Substitutions in a nanobody against riboflavin kinase

The target, an arthropod riboflavin kinase: MPNRMFSSVLPYFCSGPVCRGFGRGSKDLGCPTANFDYRVIEALPSELDCGIYYGFASVEGFEGVHKAVLSIGWNPYYKNDKKSVETHILHDFGTDFYGRAMKLVMLGHIRPERDFPSLEALIEEIQNDIRVAGEKLDLGEFQSFRTHPFFTEDGKGNS

The starting nanobody, numbered sequentially along its chain: EVQLVESGGGLVQPGRSLTLSCAASGFSPTINADGWYRQAPGKQRELVAAILFSLKGYADSVKGRFTISRDNAKNSIYLQMNSLRPEDTALYYCARLDVEDTDKPPVWGQGTQVTVSS

Predicted structure:
């Protein structure tokens, strides 16, 4: 099926502090993936359907712009059916980075969400998503985003 | 390293609901899949539900009745169990598996007992 909605909203650029919590500036233990605070979630285009996406990300205070895989899904703790963006950067920073600004560009859509019959099937599918993301992001049309001004500006470089 | 502690089990009547919680502590730099397993007396441990990112999977015996969820802010995984049946009686464990290093053994909690009986 054609992905006309995605061509109208991708590439999508967003940035914000990496949260341990649901945008409360939490000091609680975080999860192993990077979550944006509520402001990024509130701004998310409705045309970005739930599913698995790929792109590039950088984290304040760490070198490099890295490949990333992310999931857009429904957050079960919001009664108003708010989405969530859960990003895994394909790079080992050696430490957590909660509270630091993360910049993310979403470049492509891999697949919609689906149910899985087992934990093994779920793992295999995510491993395949990581492989697909890596291959897509090596294409020349996407590699140019690694040097995009979005990643090199200190927040508001043109202001 | 990661540690998992389950809570929320108990004795309930058929048709009622329970929510199980699994509190995780520690940090892992890799993608982890989380699951709820159960073991009834004399039976092998079986997967009940799994979650990775926002993606979910369920055993056929619980589909439509159980819902897994994760709260990344609290580093916690939940299992909402509705329309409970006597055959759901088991010791329920949460588990965490490293998706990127399949040689690493799962981390298991100690379990929480669910008993469904009149």
């Amino acid at each position: 099926m054609p992905n006309r909605m995605f061509s109208s909203v991708l590439p999508y650029f967003c940035s914000g502090p990496v949260c341990r919590g649901f945008g409360r500036g939490s000091k609680d233990l975080g999860c192993p993936t990077a979550n944006f605070d509520y402001r990024v979630i509130e701004a998310l285009p409705s045309e970005l359907d739930c599913g698995i996406y790929y792109g590039f990300a950088s984290v304040e205070g760490f070198e490099g712009v890295h490949k990333a895989v992310l999931s857009i899904g429904w957050n079960p703790y919001y009664k108003n059916d708010k989405k969530s963006v859960e990003t895994h950067i394909l790079h080992d920073f050696g430490t957590d980075f909660y509270g630091r600004a993360m910049k993310l560009v979403m470049l492509g859509h891999i697949r919609p969400e689906r149910d899985f019959p087992s934990l093994e099937a779920l793992i295999e599918e995510i491993q395949n998503d990581i492989r697909v993301a890596g291959e897509k992001l090596d294409l020349g049309e996407f590699q140019s985003f690694r040097t995009h001004p979005f990643f090199t500006e200190d927040g508001k470089g043109n202001s | 390293e990661v540690q998992l502690v389950e809570s929320g089990g108990g004795l309930v009547q058929p048709g009622r609901s329970l929510t199980l919680s699994c509190a995780a502590s520690g940090f892992s730099p890799t993608i982890n899949a989380d699951g709820w397993y159960r073991q009834a007396p004399g039976k092998q441990r079986e997967l009940v539900a799994a979650i990775l990112f926002s993606l979910k999977g369920y055993a056929d015996s619980v589909k439509g009745r159980f819902t897994i969820s994760r709260d990344n802010a609290k580093n916690s995984i939940y299992l909402q169990m509705n329309s409970l049946r006597p055959e759901d009686t088991a010791l329920y464990y949460c588990a965490r598996l490293d998706v990127e290093d399949t040689d690493k053994p799962p981390v298991w909690g100690q379990g929480t007992q669910v008993t469904v009986s009149s």

All structures and binding effects described here were computed, and none were measured.

1. The first trial changed I to L at position 31, in the binder's CDR1, and the modelled interaction got stronger. Isoleucine had touched target H88 and I130. Leucine kept only H88, while binder P29 came to rest against target D92. A side chain that branches farther from the backbone may have let the loop settle better. This variant became the parent sequence, the best design so far and the basis for the next trial.

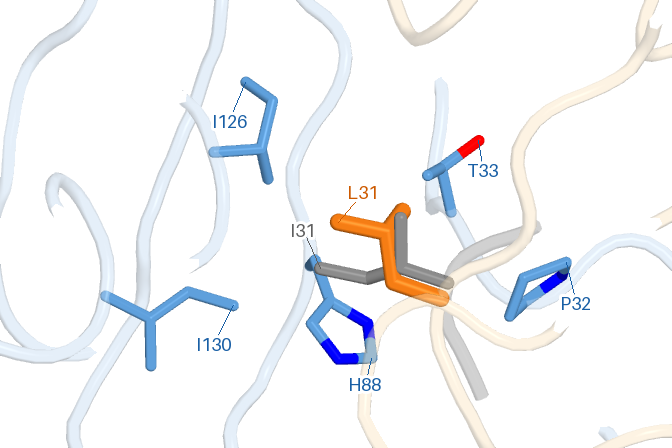
I to L at position 31, with the old side chain in gray, the new one in orange and target P32, T33, H88, I126 and I130 in blue. The close-ups each come from a single predicted structure, whose polar contacts are dashed; the discussion ignores those that don't recur across predictions.

2. Changing L to V at position 52, in CDR2, was predicted to be tolerated, with no clear gain. Valine reached the same target helix residues as leucine, L122 and I126, so the shorter hydrophobic side chain apparently sufficed. The parent sequence was kept.

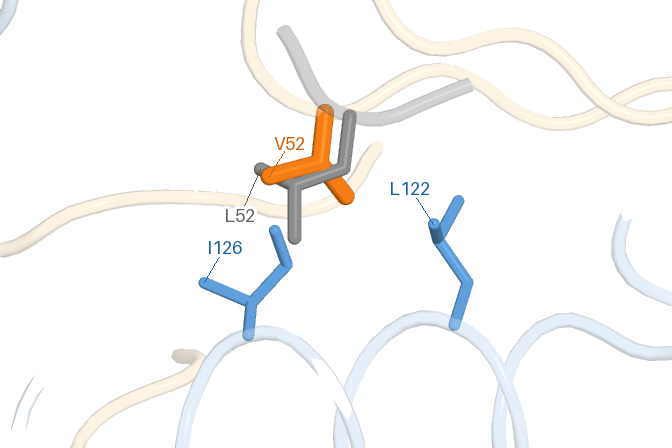
L to V at position 52, beside target L122 and I126.

3. Substituting P to R at position 29, in CDR1, left the modelled interaction about the same. Arginine kept proline's contact with target D92, added a salt bridge to it and hydrogen-bonded to the backbone of target G94. Among other shifts, binder F27 lost target T95 and D96, which may have offset the new bonds. The substitution was not carried forward.

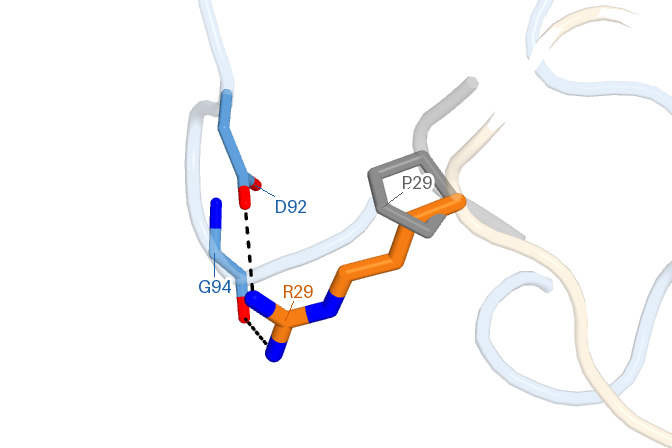
P to R at position 29, with target D92 and G94.

4. Together, Y to E at position 58 (CDR2) and V to K at position 99 (CDR3) were computed to be strongly unfavorable. Tyrosine had grazed target F116 and P117, and glutamate found no steady partner. Valine had lain against target I123 and I126, its backbone hydrogen-bonded to target Q127, and lysine retained only I123. Both substitutions put charge near nonpolar surface, so either could have been responsible. Both were dropped.

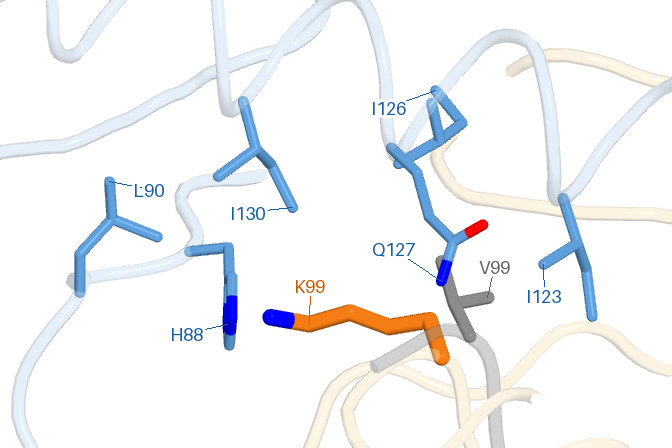
V to K at position 99, with target residues including I123, I126 and Q127.

5. With F to N at position 53 (CDR2) and L to M at position 97 (CDR3), the nanobody was far less likely to bind, by the model. Phenylalanine had covered target T33, V69, S71, E86, H88 and I126, and leucine had met target L119 and I123. The variant could not be placed reliably, so its contacts were unknown. Losing the broad aromatic contact was a plausible cause, though the pairing left that open. The parent sequence stood.

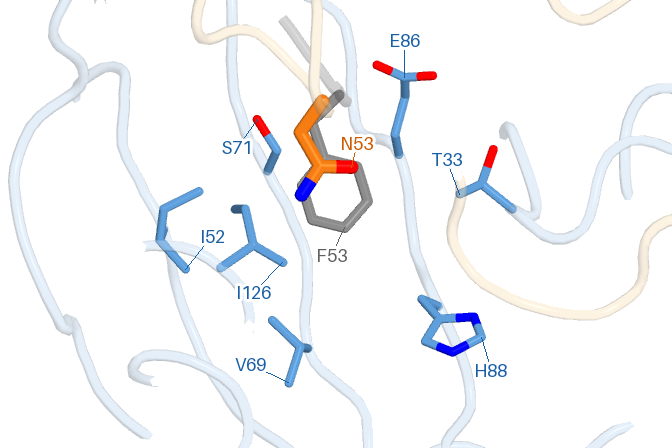
F to N at position 53, with the variant laid onto the parent sequence's pose near target T33, V69, S71, E86, H88 and I126.

6. Next, L to S at position 55, in CDR2, was computed to be roughly neutral. Leucine had touched target E113, F116, L122 and I126, whereas serine reached only F116. A backbone hydrogen bond appeared between binder G26 and target D28. Either this compensated, or leucine's contacts were worth less than they looked. Serine was not adopted.

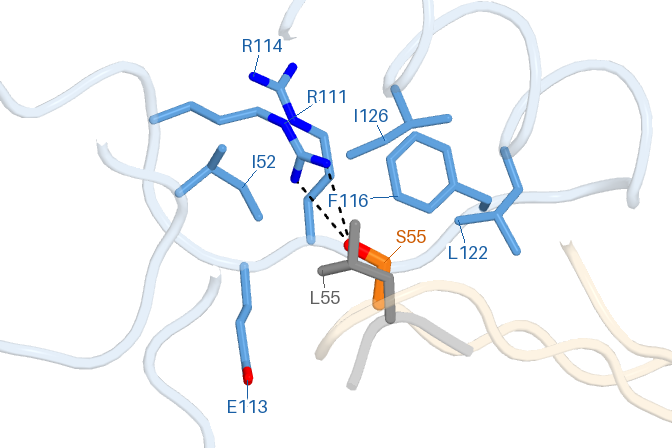
L to S at position 55, among target residues including E113, F116, L122 and I126.

7. The modelled interaction got weaker with L to F at position 52. The ring kept target I126 but lost L122. Nearby, binder L55 traded target L122 for target I52, and binder A50 lost target L119. Since valine had been tolerated here, the likely problem was bulk disturbing the fit of CDR2 against the helix. The substitution was discarded.

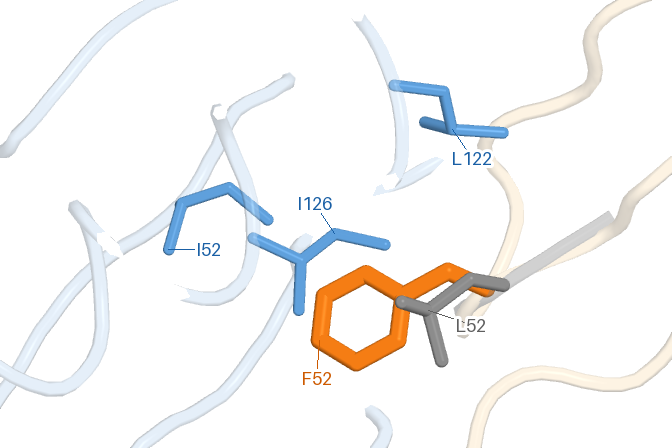
L to F at position 52, with target I52, L122 and I126.

8. Reverting L to I at position 31 while changing A to G at position 50, in CDR2, was predicted to be damaging. Residue 31 still met target H88, but glycine only brushed target F116 and L119, where alanine's methyl group had rested on L119. The first trial suggested that the reversion carried a cost, so glycine's share was uncertain. Neither was kept.

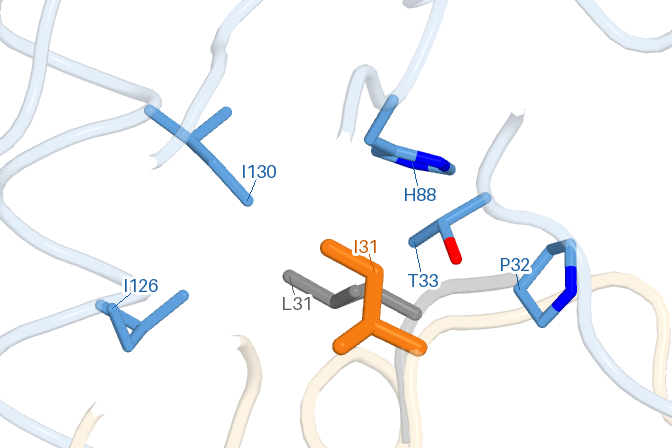
L to I at position 31, with target P32, T33, H88, I126 and I130.

9. Combining F to Y at position 27, in CDR1, with L to K at position 52 made the modelled interaction much weaker. Phenylalanine had sat against target T95 and D96, while tyrosine only skimmed that loop, and binder P29 lost target D92. Lysine held target I126 but gave up L122. A charge on this hydrophobic helix face was probably costly, although neither substitution was tested alone. The parent sequence was unchanged.

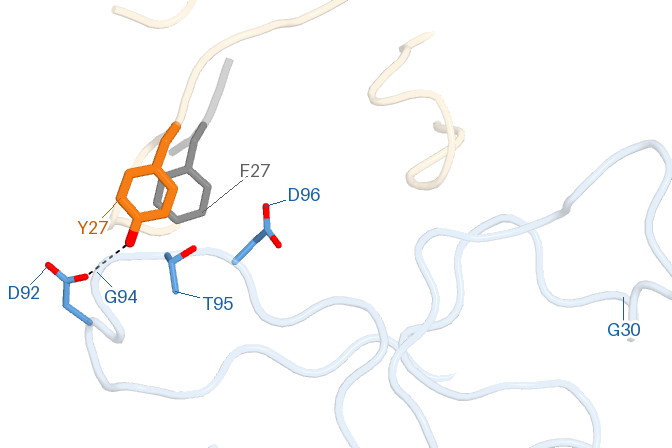
F to Y at position 27, near target D92, G94, T95 and D96.

10. The pair T to G at position 30, in CDR1, and L to N at position 55 was predicted to be tolerated, without benefit. Residue 30 stayed at the fringe of target P32 and H88. Asparagine kept target F116 and exchanged leucine's other contacts for a hydrogen bond to target R111, perhaps an even trade. The pair was set aside.

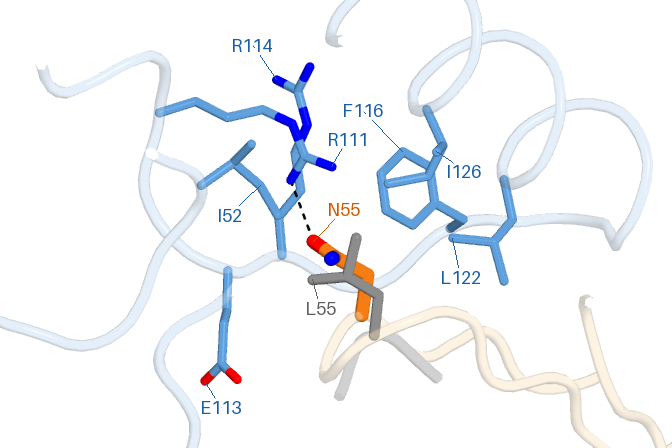
L to N at position 55, with target residues including R111, E113, F116 and L122.

11. After P to K at position 29, the nanobody was about as likely to bind as before, by the model. Lysine formed a salt bridge with target D92, as arginine had, while binder A73 lost target G21. Surface salt bridges often barely repay the cost of shedding water, which could explain both results. Proline stayed.

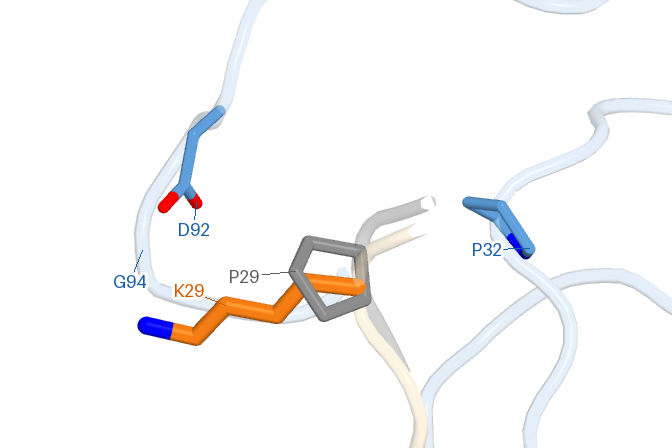
P to K at position 29, with target P32, D92 and G94.

12. On its own, F to Y at position 53 was predicted to destabilize the complex. Tyrosine hydrogen-bonded to the backbone of target V69, gained target I52 and kept target S71, E86 and I126, but no longer fitted against target T33, V69 or H88. Accommodating the hydroxyl probably shifted the ring from its preferred seat. Phenylalanine was retained.

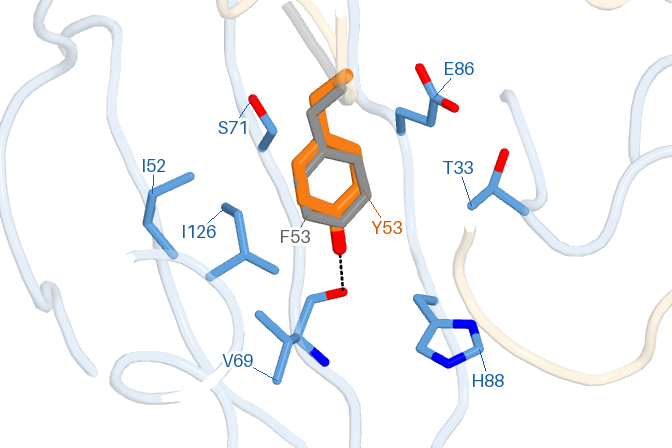
F to Y at position 53, among target T33, I52, V69, S71, E86, H88 and I126.

13. At the same site, F to R at position 53 was predicted to be severely damaging. No reliable bound arrangement emerged, so arginine's contacts could not be read. A flexible, charged side chain presumably could not replace a flat nonpolar ring across the target's strands, even with target E86 nearby. The variant was dropped.

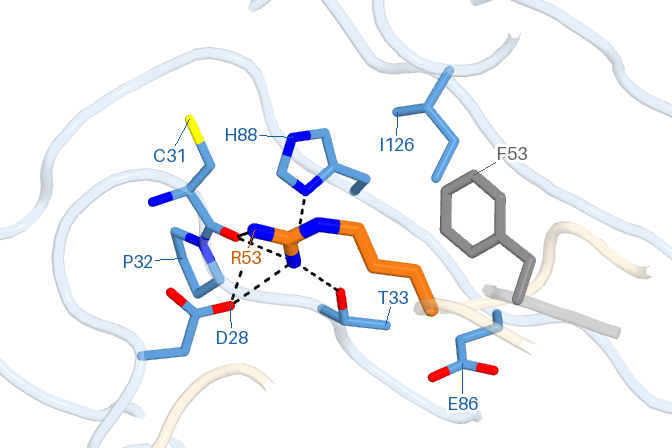
F to R at position 53, with target residues including T33, E86, H88 and I126.

14. Within CDR2, L to D at position 55 together with G to A at position 57 was computed to be strongly favorable. Aspartate kept target F116 and L122 and gave up E113 and I126. It formed a salt bridge with target R111 and a hydrogen bond to the backbone of target R114, though it lay near the like charge of target D129. Alanine settled against target F116 and S118, where glycine had only grazed F116, and binder K56 gained a backbone hydrogen bond with target R114. These additions apparently outweighed losses elsewhere, including binder A33 and A50 leaving the target helix. Neither substitution could be credited alone, and both entered the parent sequence.

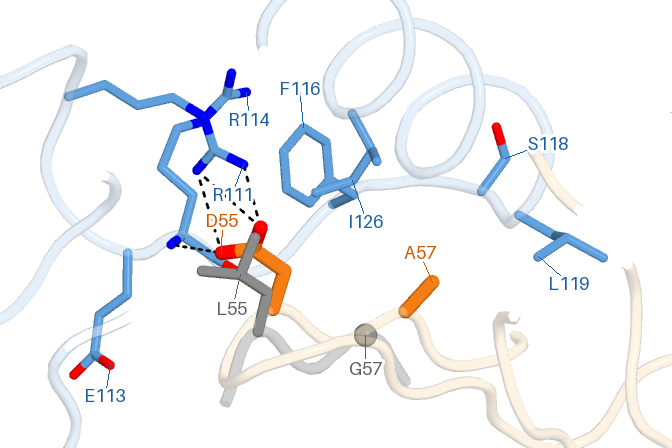
L to D at position 55 and G to A at position 57, with target residues including R111, R114, F116 and S118.

15. Tried alone, T to G at position 30 made no real difference to the modelled interaction. Threonine had made only glancing contact with target P32 and H88, and glycine with H88 alone, suggesting that this side chain contributed little. Binder D55 was no longer close to target D129, with no evident benefit. Threonine remained.

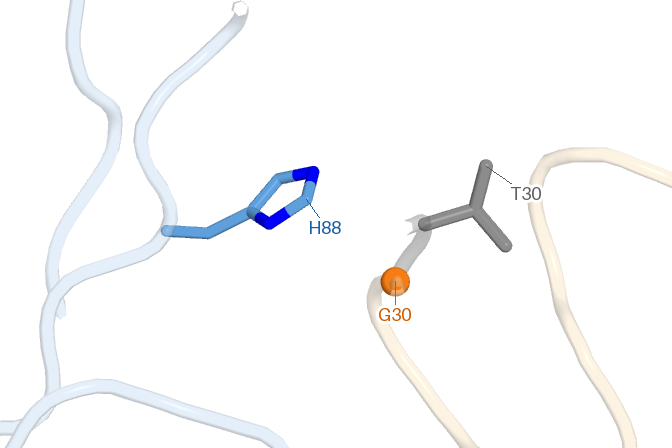
T to G at position 30, beside target H88.

16. Changing N to G at position 32, in CDR1, and V to S at position 99 was computed to be about neutral. Residue 32 remained marginal to target P32. Serine preserved valine's contact with target I123 and its backbone hydrogen bond to target Q127, which may explain why a small polar residue was acceptable there. Neither substitution was carried forward.

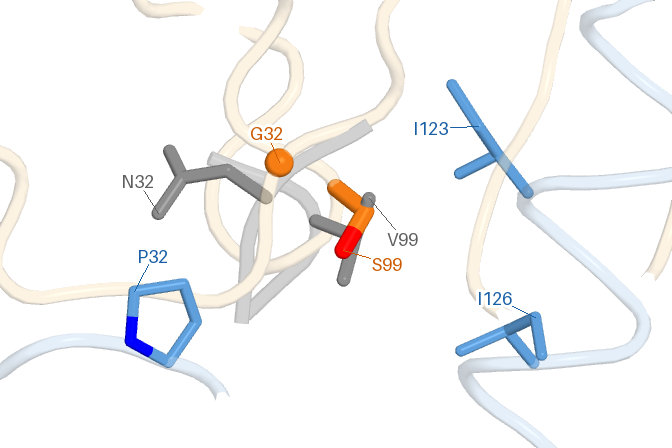
V to S at position 99 and N to G at position 32, with target P32, I123 and I126.

17. Repeated on the current parent sequence, L to V at position 52 was predicted to stabilize the complex. Valine again matched leucine's contacts with target L122 and I126, so the differences lay elsewhere. Binder F53 gained target V69, binder V99 moved from target I123 to I126, and binder D55 was no longer near target D129. That last change had brought no gain in trial 15. Given the neutral result in trial 2, the smaller side chain probably suited a CDR2 already carrying D55 and A57. It was kept.

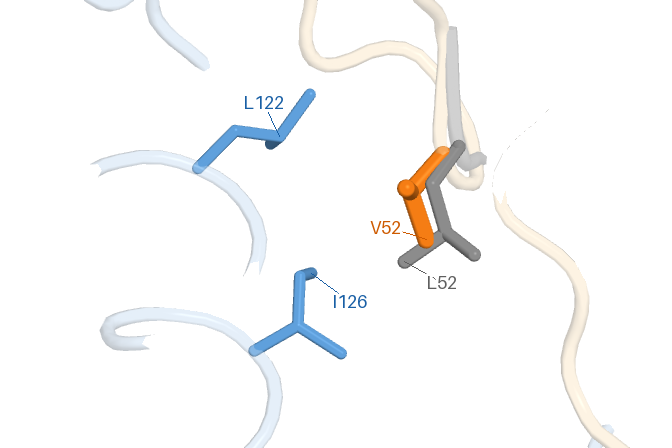
L to V at position 52, next to target L122 and I126.

The best design overall came from trial 17 and was far more likely to bind than the start, by the model. It carried I to L at position 31, L to V at position 52, L to D at position 55 and G to A at position 57, and its interface was predicted with confidence.

Its sequence: EVQLVESGGGLVQPGRSLTLSCAASGFSPTLNADGWYRQAPGKQRELVAAIVFSDKAYADSVKGRFTISRDNAKNSIYLQMNSLRPEDTALYYCARLDVEDTDKPPVWGQGTQVTVSS

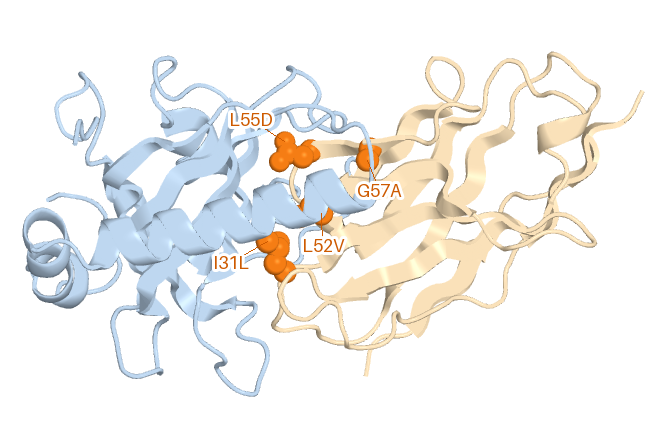
The whole final complex, with the target in pale blue, the binder in pale orange and the side chains that differ from the start as orange spheres.

Against this target, the predictions favored an interface centered on CDR2. Binder position 53 called for phenylalanine, lying across target I52, V69, S71, E86, H88 and I126. Position 52 suited a compact aliphatic residue against target L122 and I126, preferably valine once D55 and A57 were present. That binder pair engaged target R111 and the loop from R114 to S118 through a salt bridge, hydrogen bonding and close nonpolar contact. In CDR1, leucine was preferred to isoleucine at position 31, beside target H88. Supporting contacts in the final model included binder F27 with target T95 and D96, the backbone of binder V99 with target Q127, and the unvaried binder R70 and E100 with target E86 and H88, respectively.

The predictions argued against tyrosine or arginine at binder position 53 and phenylalanine at 52. Lysine at 52 or 99 and asparagine at 53 were also suspect, though each was seen only in a pair. Adding positive charge at 29 or trimming the side chain at 30 offered no predicted advantage.